User: How does a small protein cover the greasy side of a helix while also satisfying the polar backbone of nearby loops? That is the problem posed by this site on a bacterial transcriptional regulator LacI/GalR-like sensor domain-containing protein.

Target: MFTPHPLHDVDHEHLIYHSTQRFLEAGHRRIAIMNPPEFLNYTGLRLRGYRRVFADAGLQVDPDLIHNSALSFETGCESMNRFLKLDSPPTAFIAPGVSSALGMLNALQNANLQLGVDVGLIAFEGTRFLGFNSPGISAYHASLEEAGEQLCSLLLRRLGGEPAMALQRVKNAEYRDRGSG

Starting minibinder: HYKDIKYYIDKDTGNLVASAIDKETGITYRAVLELPDPDSGQYSGPVIIYAINPDGDERLYNP

A model of the two together, with the target as the first chain:
Amino acid sequence: MFTPHPLHDVDHEHLIYHSTQRFLEAGHRRIAIMNPPEFLNYTGLRLRGYRRVFADAGLQVDPDLIHNSALSFETGCESMNRFLKLDSPPTAFIAPGVSSALGMLNALQNANLQLGVDVGLIAFEGTRFLGFNSPGISAYHASLEEAGEQLCSLLLRRLGGEPAMALQRVKNAEYRDRGSG
Amino acid sequence: HYKDIKYYIDKDTGNLVASAIDKETGITYRAVLELPDPDSGQYSGPVIIYAINPDGDERLYNP
């Protein structure tokens, strides 16, 4: 019988559900999401969270507001430009990570749109680098140091005899409000 | 009893690794957590544990 492995994870579905819901509660209606490619396991979880917010609100999902691609500064720019060219452009954006978020911000600035005033942007980070922009980018943060320390603890507990089933850690990343969400 | 308890980024894979050495057997245990998306910098997913004998023989640790 195959037993499950220990787990150290972020609740990707809840994370995106909460991000999308924040934008809806703030009055946004057209909310774009950029994701990594669909072959990554957590992309499906993130899209499920996104779609569930609209389903719960009785709203339809516009597939033009979803863009999955390789992640970089350049693809962040391209993804944002794609969203801004829609007939009815979104006013809120969810970025998958740091480089893509910075690319999306660059495209917003080139379009003369002010983050936190004209449009919202929420991203995900393992460092605090999105806080050093002006304006800063609101982000869900999951630190490397915390992950490393928890992984050491998990290893020692597993070696001490705790079953993998007792070592299932699914945590929410900490939201860092920097004025863009 | 374990020694040399630490974590690091494996330079060849980019994975986050925690390791400890069993003082009595000399076996090194490594817990590996992948970075599914380099852009986010967030390590997440299943934790795969390997046991490495002093002679270098490596096996999955899943008792």

Model: The starting binder lays its strands over the target helix from Leu144 to Leu159 and extends a long loop toward neighboring polar groups. Every structure and outcome here is computed, and none comes from measurement. Each design is compared with its parent, the best design so far, and substitutions always refer to the binder.

User: What does p.Leu33His do?

Model: Computed binding is about the same. On the third strand, histidine keeps leucine's contacts with target His8 and Leu151 and adds a hydrogen bond to the His8 backbone. Binder Gln42 loses hydrogen bonds, perhaps offsetting that. Leucine stays.

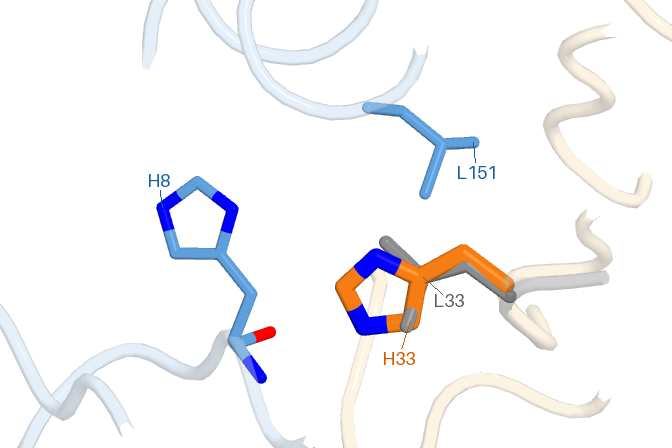
The p.Leu33His substitution beside target His8 and Leu151, with the old side chain gray, the new one orange and target residues blue. In every panel, a dashed line is a polar contact in that particular model; the text counts only contacts that most of the models share.

User: And p.Ile9Tyr with p.Leu60Phe?

Model: Predicted affinity holds level, so neither is kept. On the first strand, tyrosine trades isoleucine's packing against target Leu144 for a hydrogen bond to its backbone. Binder position 60, on the fifth strand, makes no lasting target contact with either side chain.

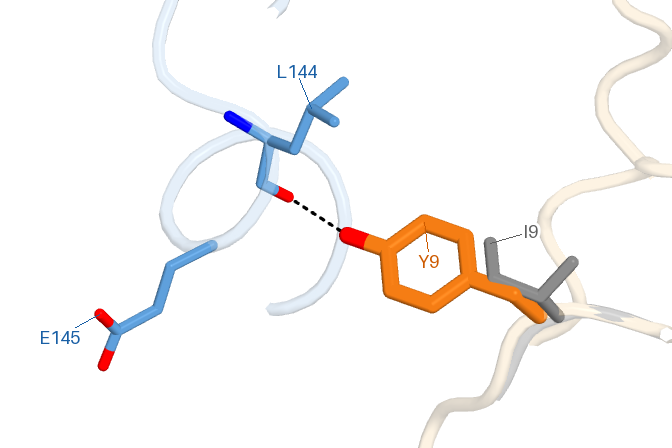
The p.Ile9Tyr substitution near target Leu144 and Glu145, with the old binder overlaid on the new pose.

User: What about p.Gln42Asn?

Model: It is predicted to boost binding, and this design becomes the parent. In the long loop, glutamine hydrogen-bonds to the backbones of target Glu125 and Tyr140, whereas the shorter asparagine rests against target Phe124. Binder Ser40 also reaches Phe124, the binder Gly41 backbone bonds to target Thr127, and binder Pro46 meets target His5. The benefit may come from the loop settling differently.

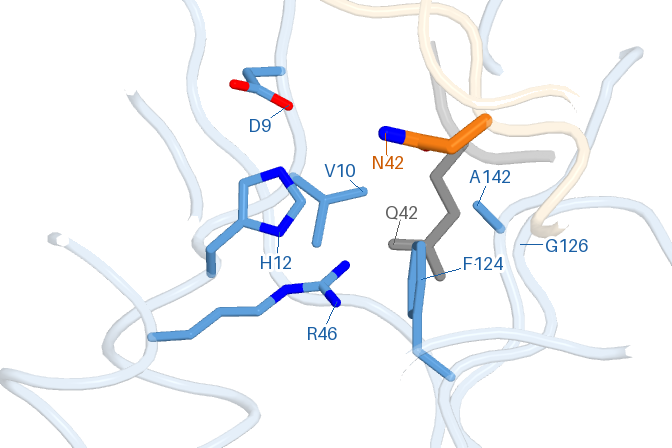
The p.Gln42Asn substitution among target residues including Arg46, Phe124 and Gly126.

User: And p.Asn42Ile at the same position?

Model: Computed binding hardly moves. Isoleucine keeps target Phe124 and adds Glu125 and Ala142, but the new contacts of binder Ser40, Gly41 and Pro46 disappear. Direct packing seems to compensate, so an amide appears dispensable in this parent. Asparagine remains.

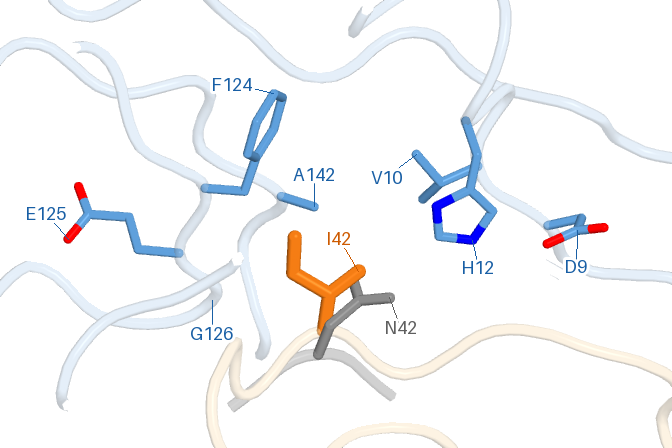
The p.Asn42Ile substitution among target residues including Phe124, Glu125 and Ala142.

User: How does p.Gly41Ala fare?

Model: Predicted affinity rises, and alanine is carried forward. Glycine's backbone bond to target Thr127 gives way to light contact with Phe124, Gly126, Ala142 and Leu144. Binder Leu35 now meets target Leu144 and binder Pro36 sits against target Leu40 and Tyr42, although other contacts lapse, including binder Asp37's bond to Tyr42. Alanine restricts backbone freedom, which may favor a better-fitting loop shape.

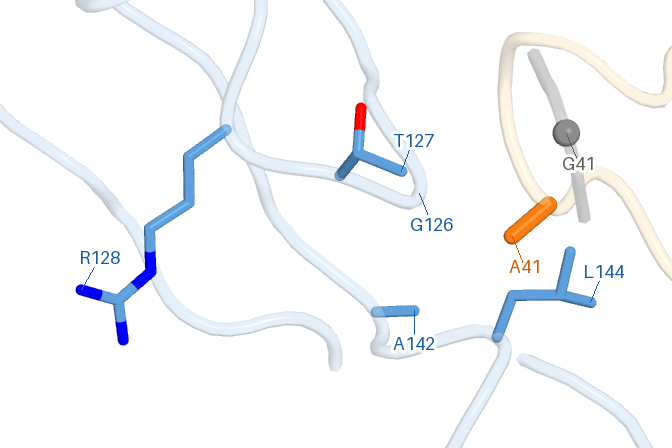
The p.Gly41Ala substitution near target Gly126, Thr127, Ala142 and Leu144.

User: What happens with p.Ala20Val?

Model: There is no clear predicted change, and alanine stays. On the second strand it only grazes target Leu155 and Leu156, while valine packs against Leu155. A little extra bulk apparently fits.

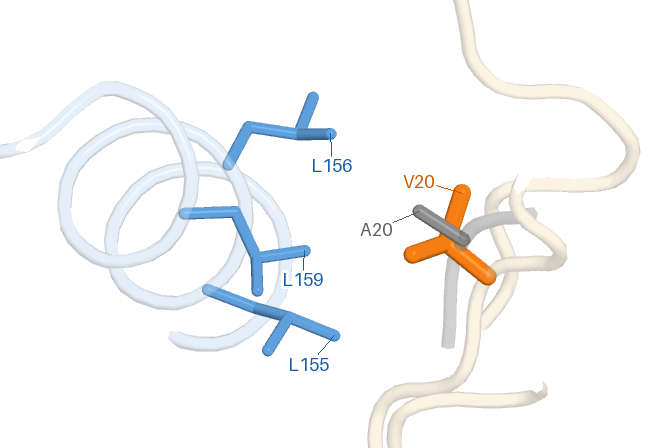
The p.Ala20Val substitution facing target Leu155, Leu156 and Leu159.

User: And p.Arg59Lys?

Model: Computed binding is essentially unchanged. Neither positive side chain engages the target consistently from the fifth strand, though binder Leu60 loses contact with target His5. Arginine is retained.

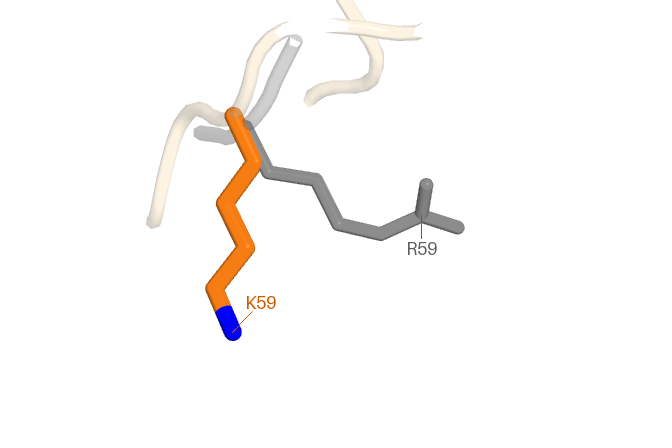
The p.Arg59Lys substitution, with no target residue near enough to draw.

User: What does p.Pro38Lys do?

Model: Predicted affinity stays similar, so the parent stands. Both residues merely brush target Leu144 from the loop. The binder Gly45 backbone gains a hydrogen bond to target Asn41, while binder Asn42 loses those it now makes to target Arg46 and Pro96, possibly an even exchange.

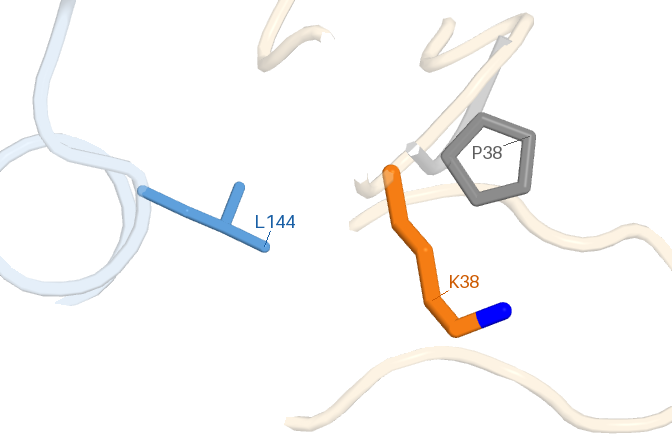
The p.Pro38Lys substitution near target Leu144.

User: How about p.Leu16Lys?

Model: It is predicted to diminish binding and is dropped. From the second strand, leucine covers target Ala147, Gly148 and Leu151; lysine touches Leu144 instead. Binder Ile5 and Tyr7 also lose target Cys152. This nonpolar patch probably cannot repay the cost of stripping water from a charge.

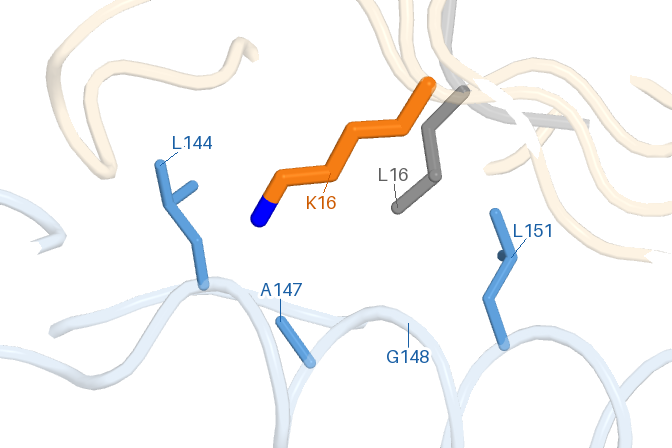
The p.Leu16Lys substitution against target Leu144, Ala147, Gly148 and Leu151.

User: And p.Pro63Arg?

Model: Computed binding remains comparable. The terminal proline packs against target Arg158 and hydrogen-bonds to it through the backbone. Arginine instead brings like charges together, but binder Tyr61 gains contact with Arg158, perhaps compensating. Proline stays.

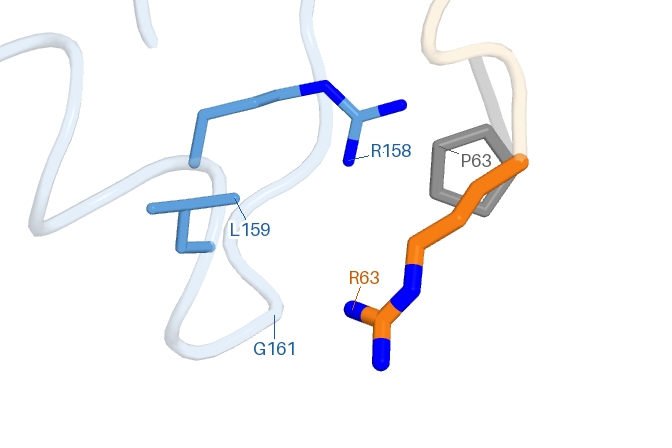
The p.Pro63Arg substitution near target Arg158, Leu159 and Gly161.

User: What comes of p.Ser40Lys?

Model: Neither a predicted gain nor a loss, so serine remains. Its hydrogen bond to the target Val98 backbone goes, and lysine only skims target Leu144. Binder Asp39 picks up bonds to the backbones of target Val98 and Ser99, suggesting that a loop neighbor can fill in.

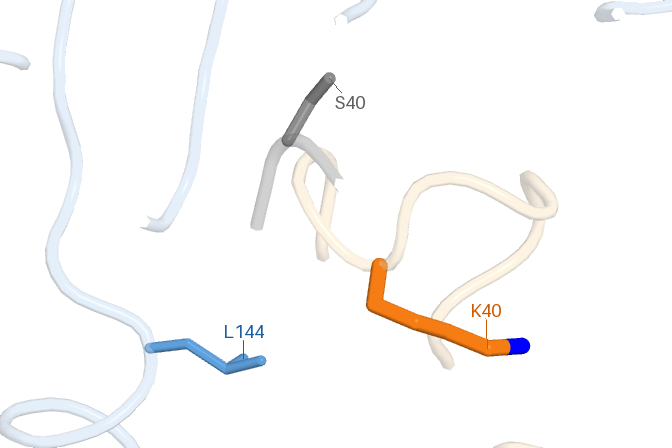
The p.Ser40Lys substitution near target Leu144, with the old binder overlaid on the new pose.

User: What about p.Ile21Val with p.Pro36Asp?

Model: Predicted affinity is little changed, and the pair is set aside. Binder position 21, on the second strand, has no persistent target contact either way. In the loop, aspartate preserves proline's packing with target Leu40 and Tyr42 and hydrogen-bonds to Tyr42, while binder Ser44 bonds to target Asp9. New hydrogen bonds may only replace those made with water.

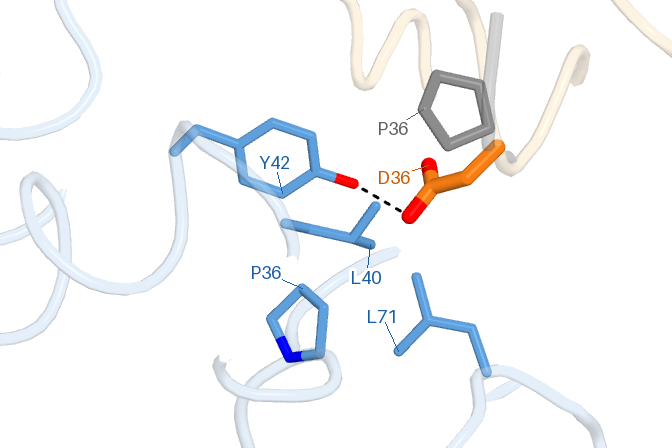
The p.Pro36Asp substitution near target Leu40, Tyr42 and Leu71.

User: And p.Ser44Arg?

Model: Computed binding stays level. Serine sits at the fringe of target His8, Asp9 and Tyr42. Arginine stretches from the loop across target His12, Asn41, Tyr42 and Leu45 and forms a salt bridge with Asp9. Immobilizing a long, charged side chain may cost what those contacts earn. Serine is kept.

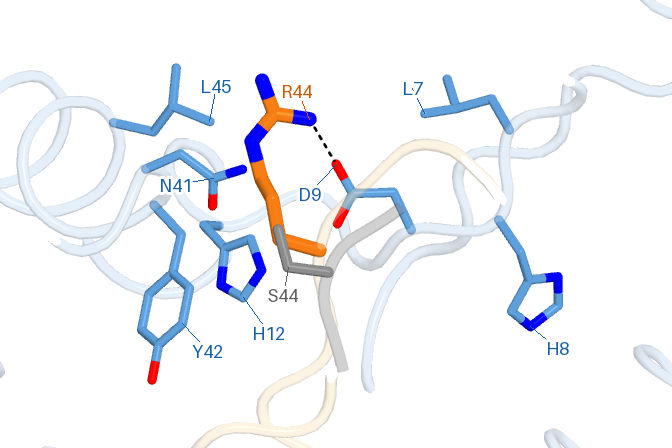
The p.Ser44Arg substitution among target residues including Asp9, His12, Asn41 and Tyr42.

User: How does p.Leu35Tyr turn out?

Model: Predicted affinity falls, so leucine stays. It packs against target Leu144, whereas tyrosine finds no stable partner. Hydrogen bonds from binder Ser40 to target Val98 and binder Tyr43 to target His12 also vanish. The larger ring plausibly displaces the loop.

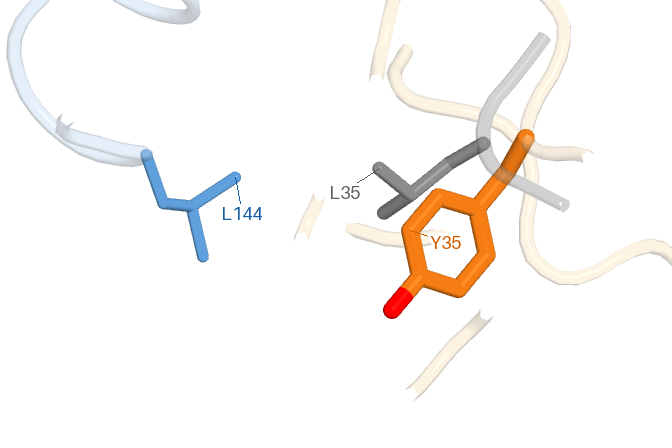
The p.Leu35Tyr substitution beside target Leu144.

User: What about p.Pro36Asp with p.Pro38Lys?

Model: Computed binding goes up, and both enter the parent. Binder Asp36 keeps proline's contact with target Leu40 and exchanges packing against target Tyr42 for a hydrogen bond. Binder position 38 still only brushes target Leu144, and binder Asp37 loses target Leu71. Neither substitution helps in its earlier design, so credit belongs to the pair. The contacts do not explain why.

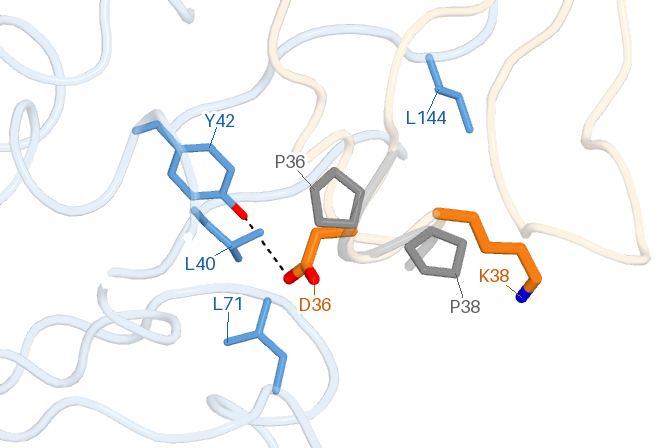
The p.Pro36Asp and p.Pro38Lys substitutions with target Leu40, Tyr42, Leu71 and Leu144.

User: And p.Ala20Trp?

Model: It brings a large predicted loss and is discarded. Alanine lies just within reach of target Leu155 and Leu156; with tryptophan, the binder cannot be placed reliably, so its contacts are unknown. Since valine is tolerated, the likely trouble is too much bulk between strand and helix.

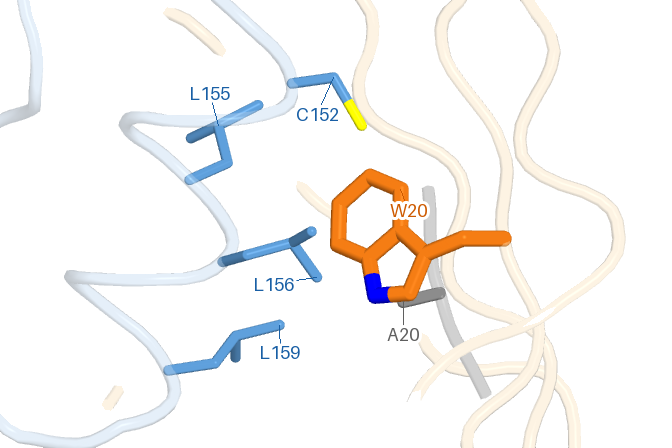
The p.Ala20Trp substitution with target Cys152, Leu155, Leu156 and Leu159.

User: Which design is best overall?

Model: The one carrying p.Pro36Asp, p.Pro38Lys, p.Gly41Ala and p.Gln42Asn. It shows a large predicted gain over the start, with a confidently modelled interface.

Final sequence: HYKDIKYYIDKDTGNLVASAIDKETGITYRAVLELDDKDSANYSGPVIIYAINPDGDERLYNP

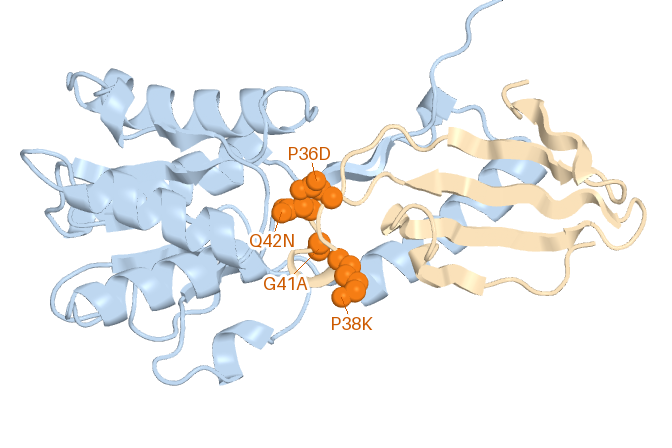
The final complex, with the target pale blue, the binder pale orange and side chains that differ from the start as orange spheres.

User: So what does this target want from a binder?

Model: The predictions favor a largely nonpolar face against the target helix. Binder Leu16, Ala18, Ala31, Leu33 and Val47 surround target Leu151, while binder Tyr2, Ile5, Tyr7, Tyr29, Ile49 and Tyr61 extend the cover along the helix. Binder Gly45 and Val47 pair backbone to backbone with target His8 and Pro6.

In the binder's long loop, where all the predicted gains arise, they favor Leu35 and a small Ala41 against target Leu144, asparagine over glutamine at position 42 beside target Phe124, and Asp36 bonding to target Tyr42 with Lys38 also present. They argue against a charged lysine at binder position 16 and bulky rings at 20 or 35, and they suggest that an extra hydrogen bond or salt bridge need not improve a design.